# Substitutions in a minibinder against Roseivirga thioredoxin

The target was thioredoxin from Roseivirga.

Target sequence: MKGKFDALVSQDQPVLVDFYADWCGPCQMMVPVLKEVAQEMGDRLKVIKVDVDKNQPIAQRFGVRSIPMLILFKSGEIQWKKAGAITKRELTQLLSQV

Starting binder sequence: SKKEEEEYLRFFFSSFKEYVKKKAKEYGFSDKEVKKIERYLNSIEKGNMEAIKKLKKLLKKKGMKFPASARPMIEEYYEKVYKDNQ

Modelled complex:
């Protein structure tokens, strides 16, 4: 996963990473938000999901403790991190800042 | 806000308890065992972190792992919700 993850987040297109787990009820609140944003942005944004229970080294690498955690990458560099479930409006605002 | 954070953490813990109980049923734990699991989860909710060890031991009987990745949020719930309301 590590090498594939680095390749995925190093693309020119912004990559939004959703860290989640099956035990996380609040993570389910993000599913429709991310679906709508992905549809609206098309090729302008790539959205990937990382199950923290199946990808512990990646979660540890980025200090992911509370989930859901959203991390926006652009050309492999972290633009921001946001912990907790957020609304589509809040996510759109965060995406517009980069 | 503080209220929104508390509501978020309460939602986390209630859904976490339901997740563990559901998975326990899928692993074949009996109704009696699921009630015991729930008692440990309620004890953890009240700040008895030693109950995590006992719960792990019970879950292991059928090969079920306690979701260790949830521990930081469990601790955050205790510090920000339970402890603040004592």
């Amino acid at each position: 996963m590590k090498g594939k993850f680095d390749a995925l987040v190093s693309q020119d297109q912004p990559v939004l990473v959703d860290f989640y787990a099956d035990w996380c009820g609040p993570c389910q609140m993000m599913v429709p938000v991310l679906k709508e944003v992905a549809q609206e942005m098309g090729d302008r944004l790539k959205v990937i999901k990382v199950d923290v229970d199946k990808n512990q080294p990646i979660a540890q690498r980025f200090g992911v403790r509370s989930i859901p955690m959203l991390i926006l990458f652009k050309s492999g560099e972290i633009q921001w991190k946001k912990a907790g479930a957020i609304t589509k409006r809040e996510l759109t605002q965060l995406l517009s800042q980069v | 806000s503080k209220k929104e954070e508390e509501e978020y953490l309460r939602f986390f813990f209630s859904s976490f308890k339901e997740y563990v109980k559901k998975k326990a049923k899928e692993y074949g734990f009996s109704d009696k065992e699921v009630k015991k699991i729930e008692r440990y989860l309620n004890s953890i909710e009240k700040g008895n972190m030693e109950a995590i060890k006992k719960l792990k031991k019970l879950l292991k009987k059928k090969g079920m792992k306690f979701p260790a990745s949830a521990r930081p949020m469990i601790e955050e719930y205790y510090e920000k919700v339970y402890k603040d309301n004592q």

All structures and binding outcomes described here were computed, and no affinity measurements support them.

## Round 1: M73L

M73, in helix 4 of the binder, lay against target W23, S66 and I67. Replacing it with leucine was predicted to impair binding severely, so the starting design remained the baseline. The variant could not be placed reliably on the target. Methionine's long, flexible side chain may have fitted this site more easily than branched leucine.

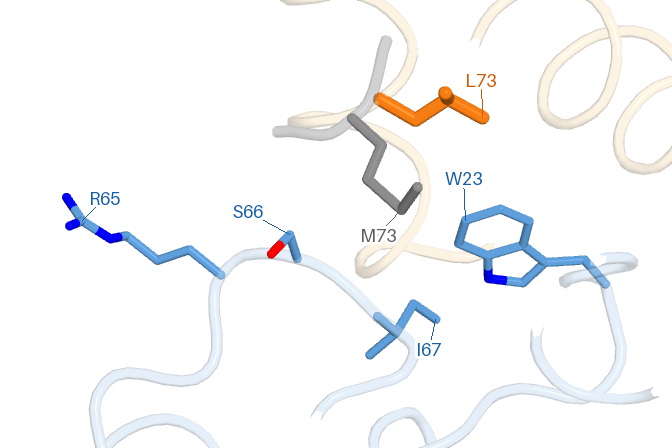
M73L near target W23, R65, S66 and I67, with the old side chain in gray, the new one in orange and target residues in blue. Only one of the repeated predictions is pictured each time, with dashes for its possible hydrogen bonds; the text goes by what most predictions agree on, which may be fewer bonds.

## Round 2: F12L

Binder F12, in helix 1, contacted target W23 and P26. Leucine here was predicted to improve binding, and the variant became the baseline. L12 kept both contacts. Hydrogen bonds appeared from binder S15 to the target W23 backbone and from the backbone of binder A68 and S69 to target D53, while binder M73 lost target S66 and I67. The smaller hydrophobic side chain may have let the helices settle into better hydrogen-bonding positions.

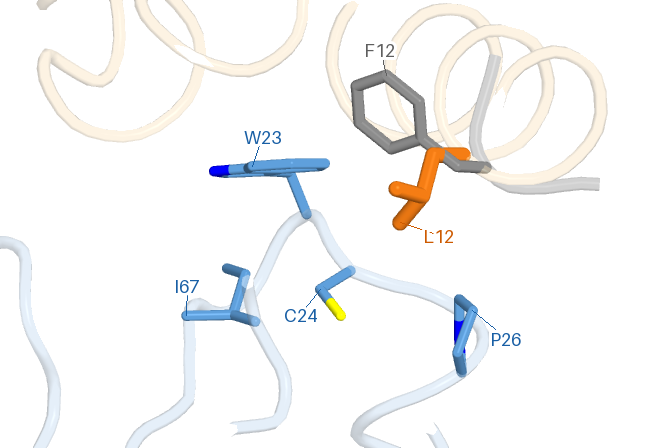
F12L with target W23, C24, P26 and I67.

## Round 3: L12I and A70W

Binder L12 rested on target W23 and P26, and A70, in helix 4, on target W23. Together the substitutions were predicted to impair binding greatly and were discarded. I12 reached only P26, while W70 still touched W23. Despite gains elsewhere, binder P67 lost target W23 and binder A68 lost its hydrogen bond to target D53. Either isoleucine's branching near the backbone or tryptophan's bulk could have disturbed the fit around W23.

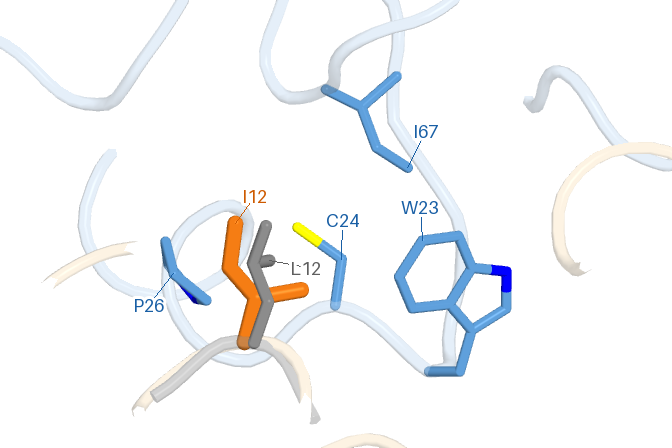
L12I with target W23, C24, P26 and I67.

## Round 4: L12F and F16S

This round restored phenylalanine at binder position 12, beside target W23 and P26, and replaced F16, another helix 1 contact of W23. A large impairment of binding was predicted, and the baseline stood. The binder shifted: F12 spread across target W23, C24, P26 and I67, and S16 hydrogen-bonded to the target backbone at W23 and G25, where binder S15 lost its bonds. The starting design, which also had F12, had trailed the baseline by less, suggesting that removing the F16 ring added to the cost.

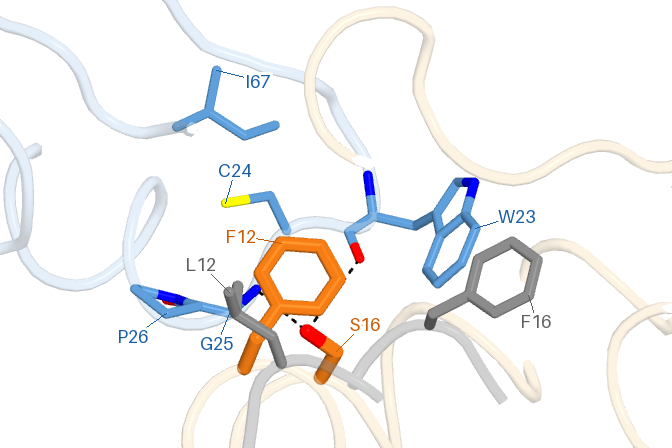
L12F and F16S with target W23, C24, G25, P26 and I67.

## Round 5: S69W

Binder S69, in helix 4, hydrogen-bonded to target W23 and D53 through its side chain and to D53 through its backbone. Tryptophan was predicted to impair binding severely and was not kept. No dependable binding mode emerged. The large indole probably could not reproduce the close polar contacts of a serine hydroxyl.

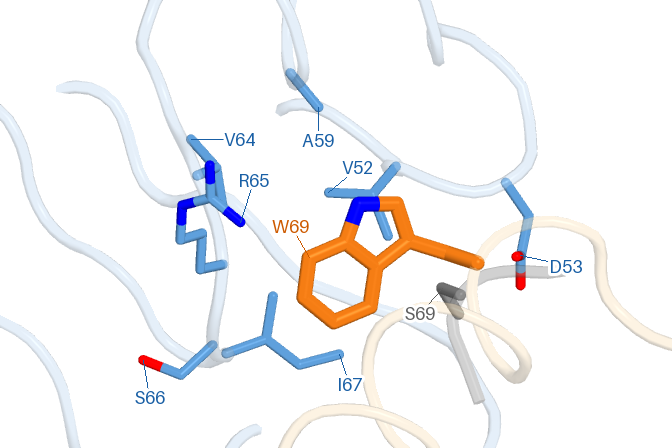
S69W with target V52, D53, A59, V64, R65, S66 and I67.

## Round 6: S15L, F16E and P67N

Binder S15 hydrogen-bonded to the target backbone at W23 and G25, while F16 and the loop residue P67 leaned on target W23. The three substitutions were predicted to impair binding greatly and were rejected. The binder's placement became uncertain. Losing a hydroxyl and making two nonpolar contacts polar were all plausible causes, and their effects could not be separated.

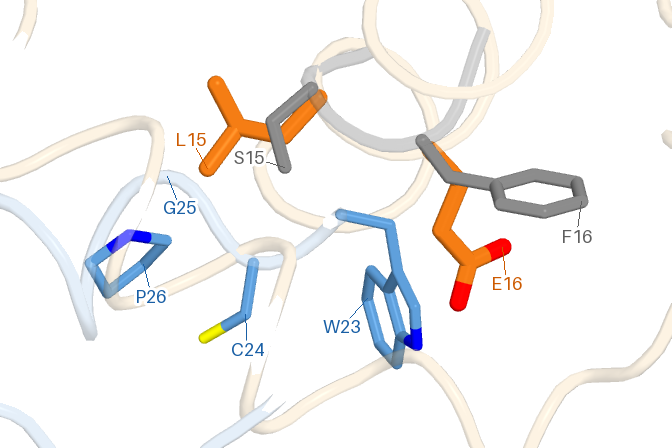
S15L and F16E, overlaid on the baseline pose, with target W23, C24, G25 and P26.

## Round 7: Y19F

Y19, in binder helix 1, lay against target D22 and W23. Phenylalanine was predicted to leave binding essentially unchanged, and the baseline retained tyrosine. F19 made the same contacts, which suggested that the hydroxyl contributed little.

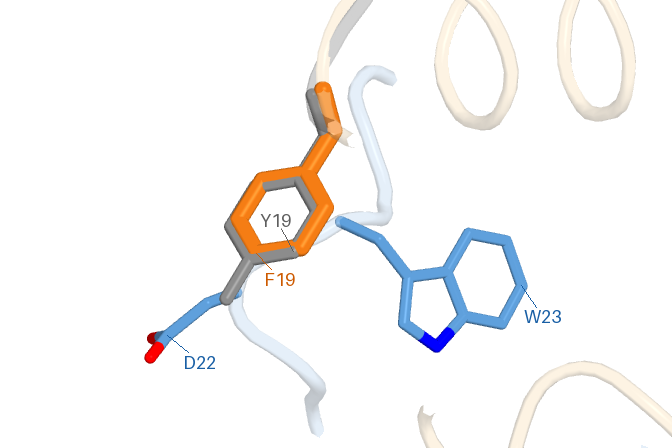
Y19F with target D22 and W23.

## Round 8: N48D, A68P and E76D

Binder N48, in a loop, had no persistent target contact. In helix 4, A68 made a backbone hydrogen bond to target D53, and E76 only grazed target S66. The combination was predicted to improve binding, and all three substitutions entered the baseline.

D48 still made no lasting contact. P68, which lacks a backbone NH, traded the hydrogen bond for packing against target D53 and Q56, and D76 formed a salt bridge with target R65. Binder S69 also gained packing against target W23. Proline often suits the start of a helix and aspartate complements arginine, so either could have helped, but neither was tested alone.

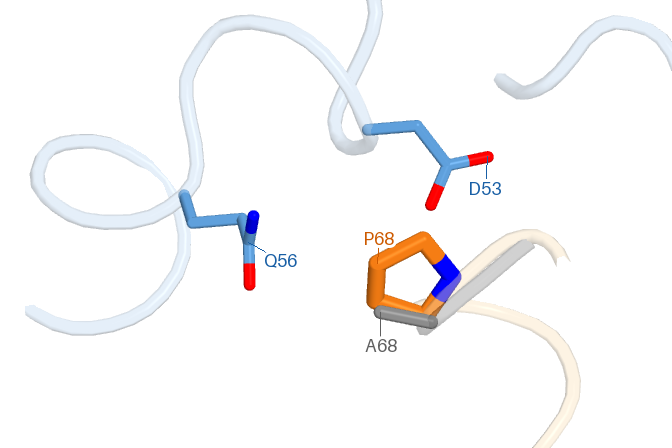
A68P with target D53 and Q56.

## Round 9: P67A and A70P

Binder P67 and A70 both touched target W23. Exchanging their side chains was predicted to impair binding severely, and the baseline was unchanged. The resulting complex was too uncertain to interpret. The exchange may have loosened the loop, strained the start of helix 4, or both.

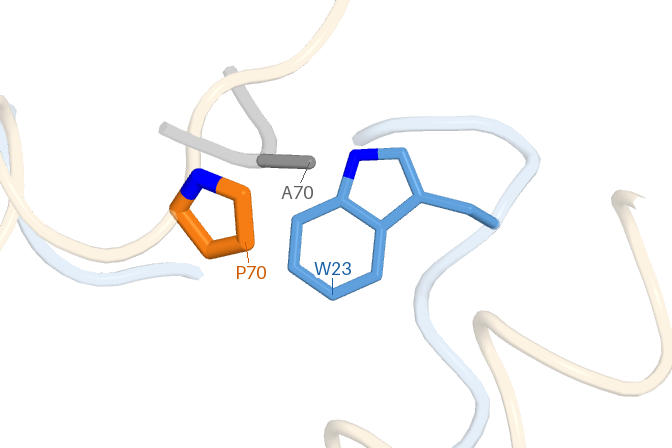
A70P, overlaid on the baseline pose, with target W23.

## Round 10: P72I

Binder P72, in helix 4, sat against target R65. Isoleucine was predicted to have little effect on binding and was not adopted. I72 kept the contact, although a salt bridge between binder E75 and target R65 disappeared. Either nonpolar side chain apparently sufficed beside the arginine.

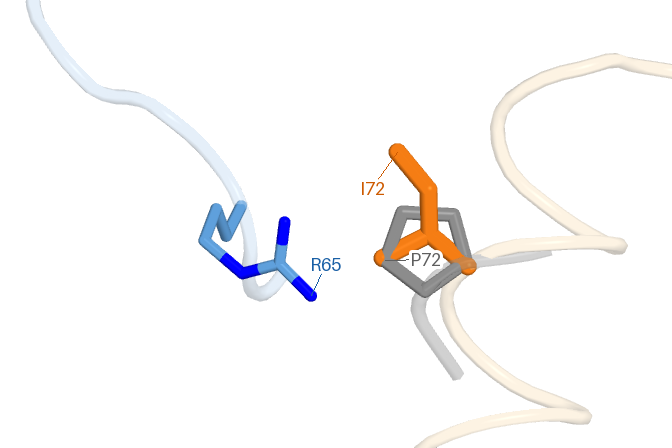
P72I with target R65.

## Round 11: Y8F and F11L

In binder helix 1, Y8 touched target P26 and hydrogen-bonded to the target I67 backbone, while F11 contacted target P26 and M29. This pair was predicted to improve binding and was carried into the baseline. F8 gave up the hydrogen bond and lay against target P26 and G84, while L11 kept only P26. Smaller, wholly nonpolar side chains may have fitted better around the target proline, but the contacts alone did not explain the gain or assign it to either substitution.

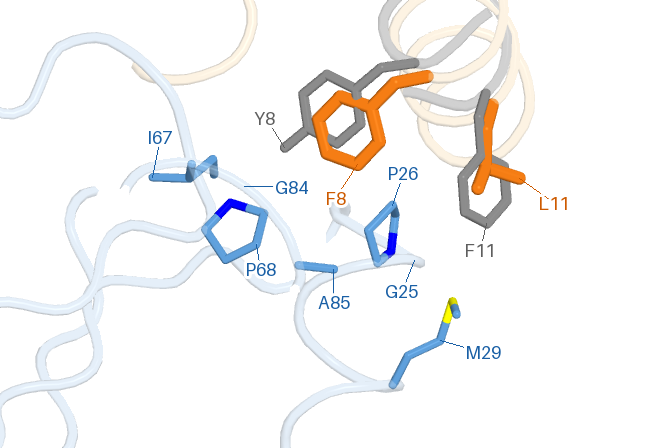
Y8F and F11L with target G25, P26, M29, I67, P68, G84 and A85.

## Round 12: D76P

Binder D76 formed a salt bridge with target R65. Proline was predicted to impair binding greatly, so aspartate stayed. P76 made no lasting target contact, and binder P72 and E75 also lost R65, although M73 now touched it. Besides removing a charge, proline probably distorted helix 4 and displaced these neighbors.

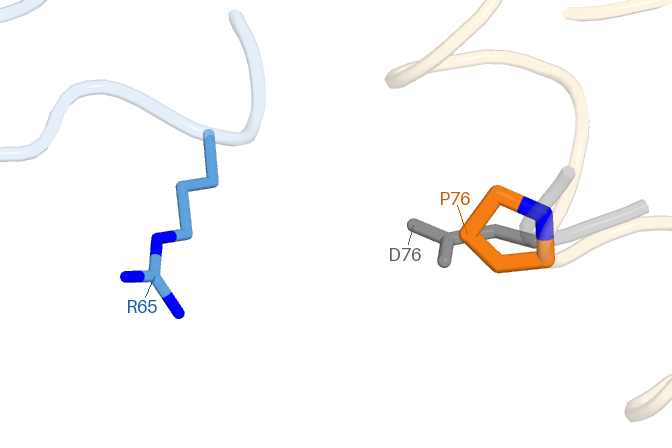
D76P with target R65.

## Round 13: P68A and S69P

Binder P68 contacted target D53 and Q56, and S69 hydrogen-bonded to target W23 and D53. A large impairment of binding was predicted for the pair, which was set aside. A68 only brushed Q56, while P69 rested on target V52, D53 and Q56 without hydrogen bonding. With neither a hydroxyl nor a backbone NH, proline could not replace serine's bonds. This was a likely cause, although the loss of binder P68 may have contributed.

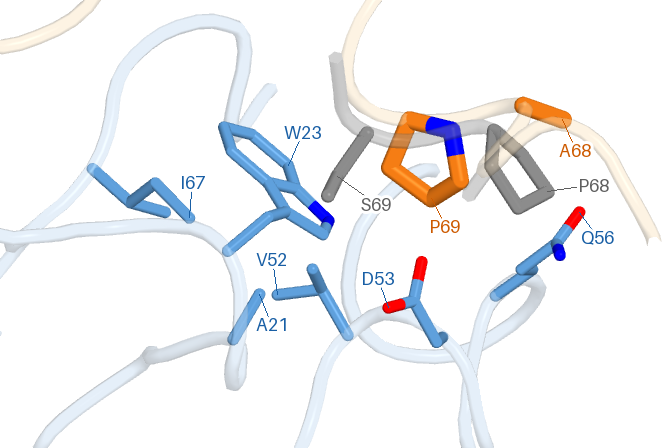
S69P and P68A with target A21, W23, V52, D53, Q56 and I67.

## Round 14: S69A, A70L and D76P

In the binder, S69 hydrogen-bonded to target W23 and D53, A70 touched target W23, and D76 paired with target R65. These substitutions were predicted to impair binding severely, and none was retained. A69 kept the backbone bond to D53 and contacted target V52 and D53, L70 stayed on W23, and P76 had no stable partner. Binder L12 lost target P26, and binder M73 moved from target W23 to R65. D76P alone had already caused a large predicted loss, so little could be inferred about the other two.

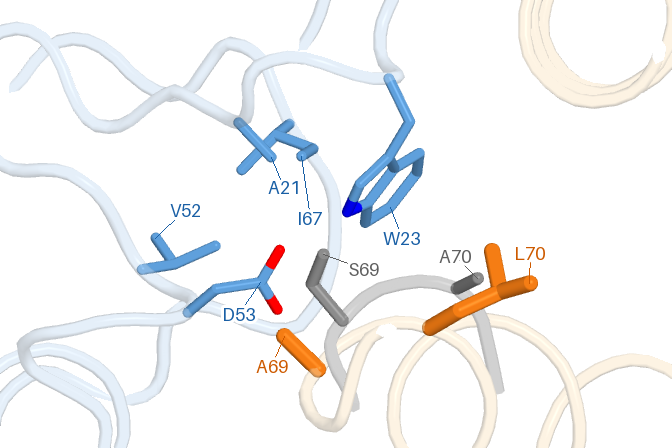
S69A and A70L with target A21, W23, V52, D53 and I67.

## Round 15: S69Y

The side chain of binder S69 hydrogen-bonded to target W23 and D53. Tyrosine was predicted to impair binding, and the baseline kept serine. Y69 preserved the backbone bond to D53, contacted target V52, Q56, A59, V64 and R65, and hydrogen-bonded to the V64 backbone. This broader contact apparently did not compensate for serine's side-chain bonds, which no replacement had been seen to reproduce.

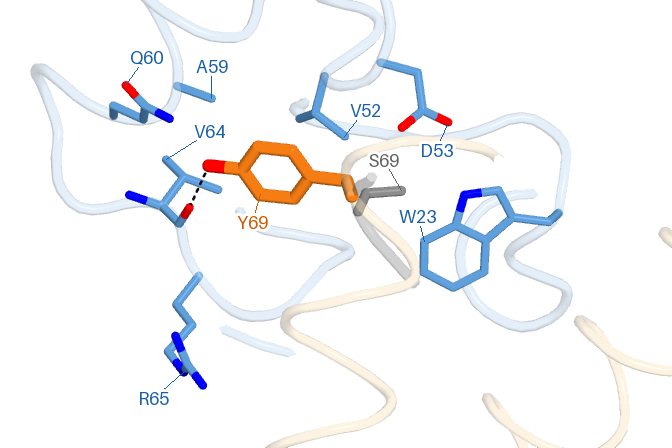
S69Y with target W23, V52, D53, A59, Q60, V64 and R65.

## Round 16: M73L and D76Q

Binder M73 lay against target W23, and D76 paired with target R65. The double substitution was predicted to impair binding and was dropped. L73 still reached W23, but binder A70 no longer did, and Q76 replaced the salt bridge with a hydrogen bond to the R65 backbone. The lost charge could have been responsible, as could leucine, which had fared poorly in round 1.

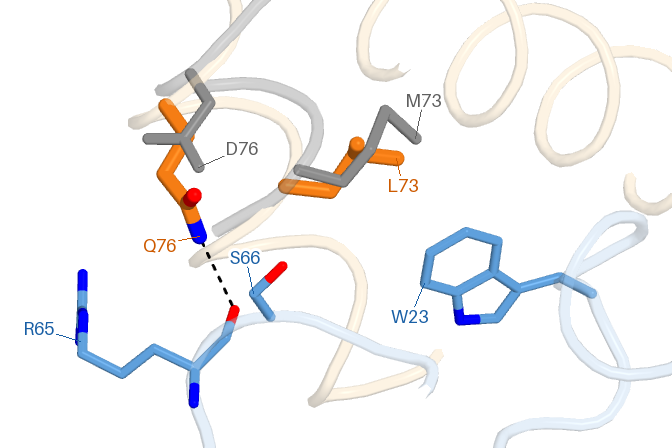
D76Q and M73L with target W23, R65 and S66.

## Round 17: E75Q

Binder E75, in helix 4, also formed a salt bridge with target R65. With glutamine, binding was predicted to stay about the same, and the baseline was kept. Q75 made only marginal contact with R65. This bridge appeared dispensable, perhaps because binder D76 still supplied a negative charge.

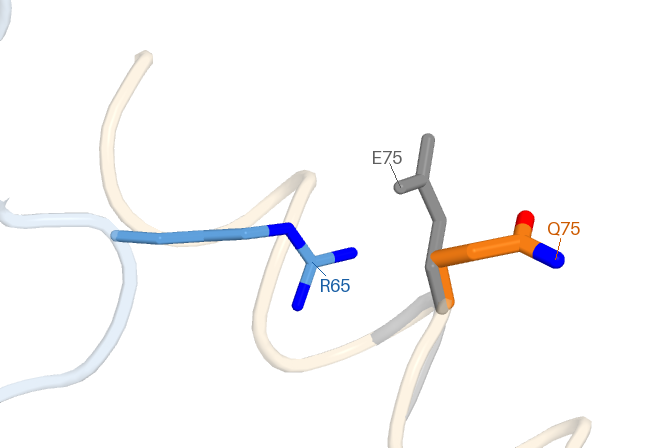
E75Q with target R65.

## Final design

The best design was the round 11 baseline, carrying Y8F, F11L, F12L, N48D, A68P and E76D. Together these were predicted to improve binding greatly over the starting design, with a confidently modelled interface.

Final binder sequence: SKKEEEEFLRLLFSSFKEYVKKKAKEYGFSDKEVKKIERYLNSIEKGDMEAIKKLKKLLKKKGMKFPPSARPMIEDYYEKVYKDNQ

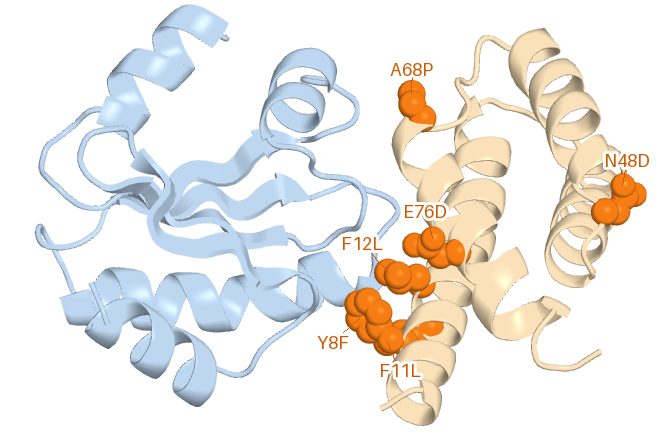
The final complex, with the target in pale blue, the binder in pale orange and side chains that differ from the start as orange spheres.

## What the predictions favored

The interface centered on target W23, surrounded by binder L12, F16, Y19, P67, A70 and M73. The predictions favored leucine over phenylalanine at position 12, methionine at 73 and an aromatic ring at 16, while either tyrosine or phenylalanine served at 19. Binder F8 and L11, favored as a pair, joined L12 in covering target P26.

Two small polar residues anchored this packing: binder S15 on the target backbone at W23 and G25, and binder S69 on target W23 and D53, with binder P68 alongside. Target R65 was best met by aspartate at binder position 76 and a nonpolar residue at 72, whereas the charge at 75 was optional.

The predictions argued against aromatic residues at binder position 69 and proline at 76. Combinations that enlarged A70, removed P67, made position 16 polar or put proline at 69 or 70 also fared poorly, although those substitutions were not tested singly. Overall, a close nonpolar fit around target W23 and P26, with the serine hydrogen bonds preserved, was favored over added bulk.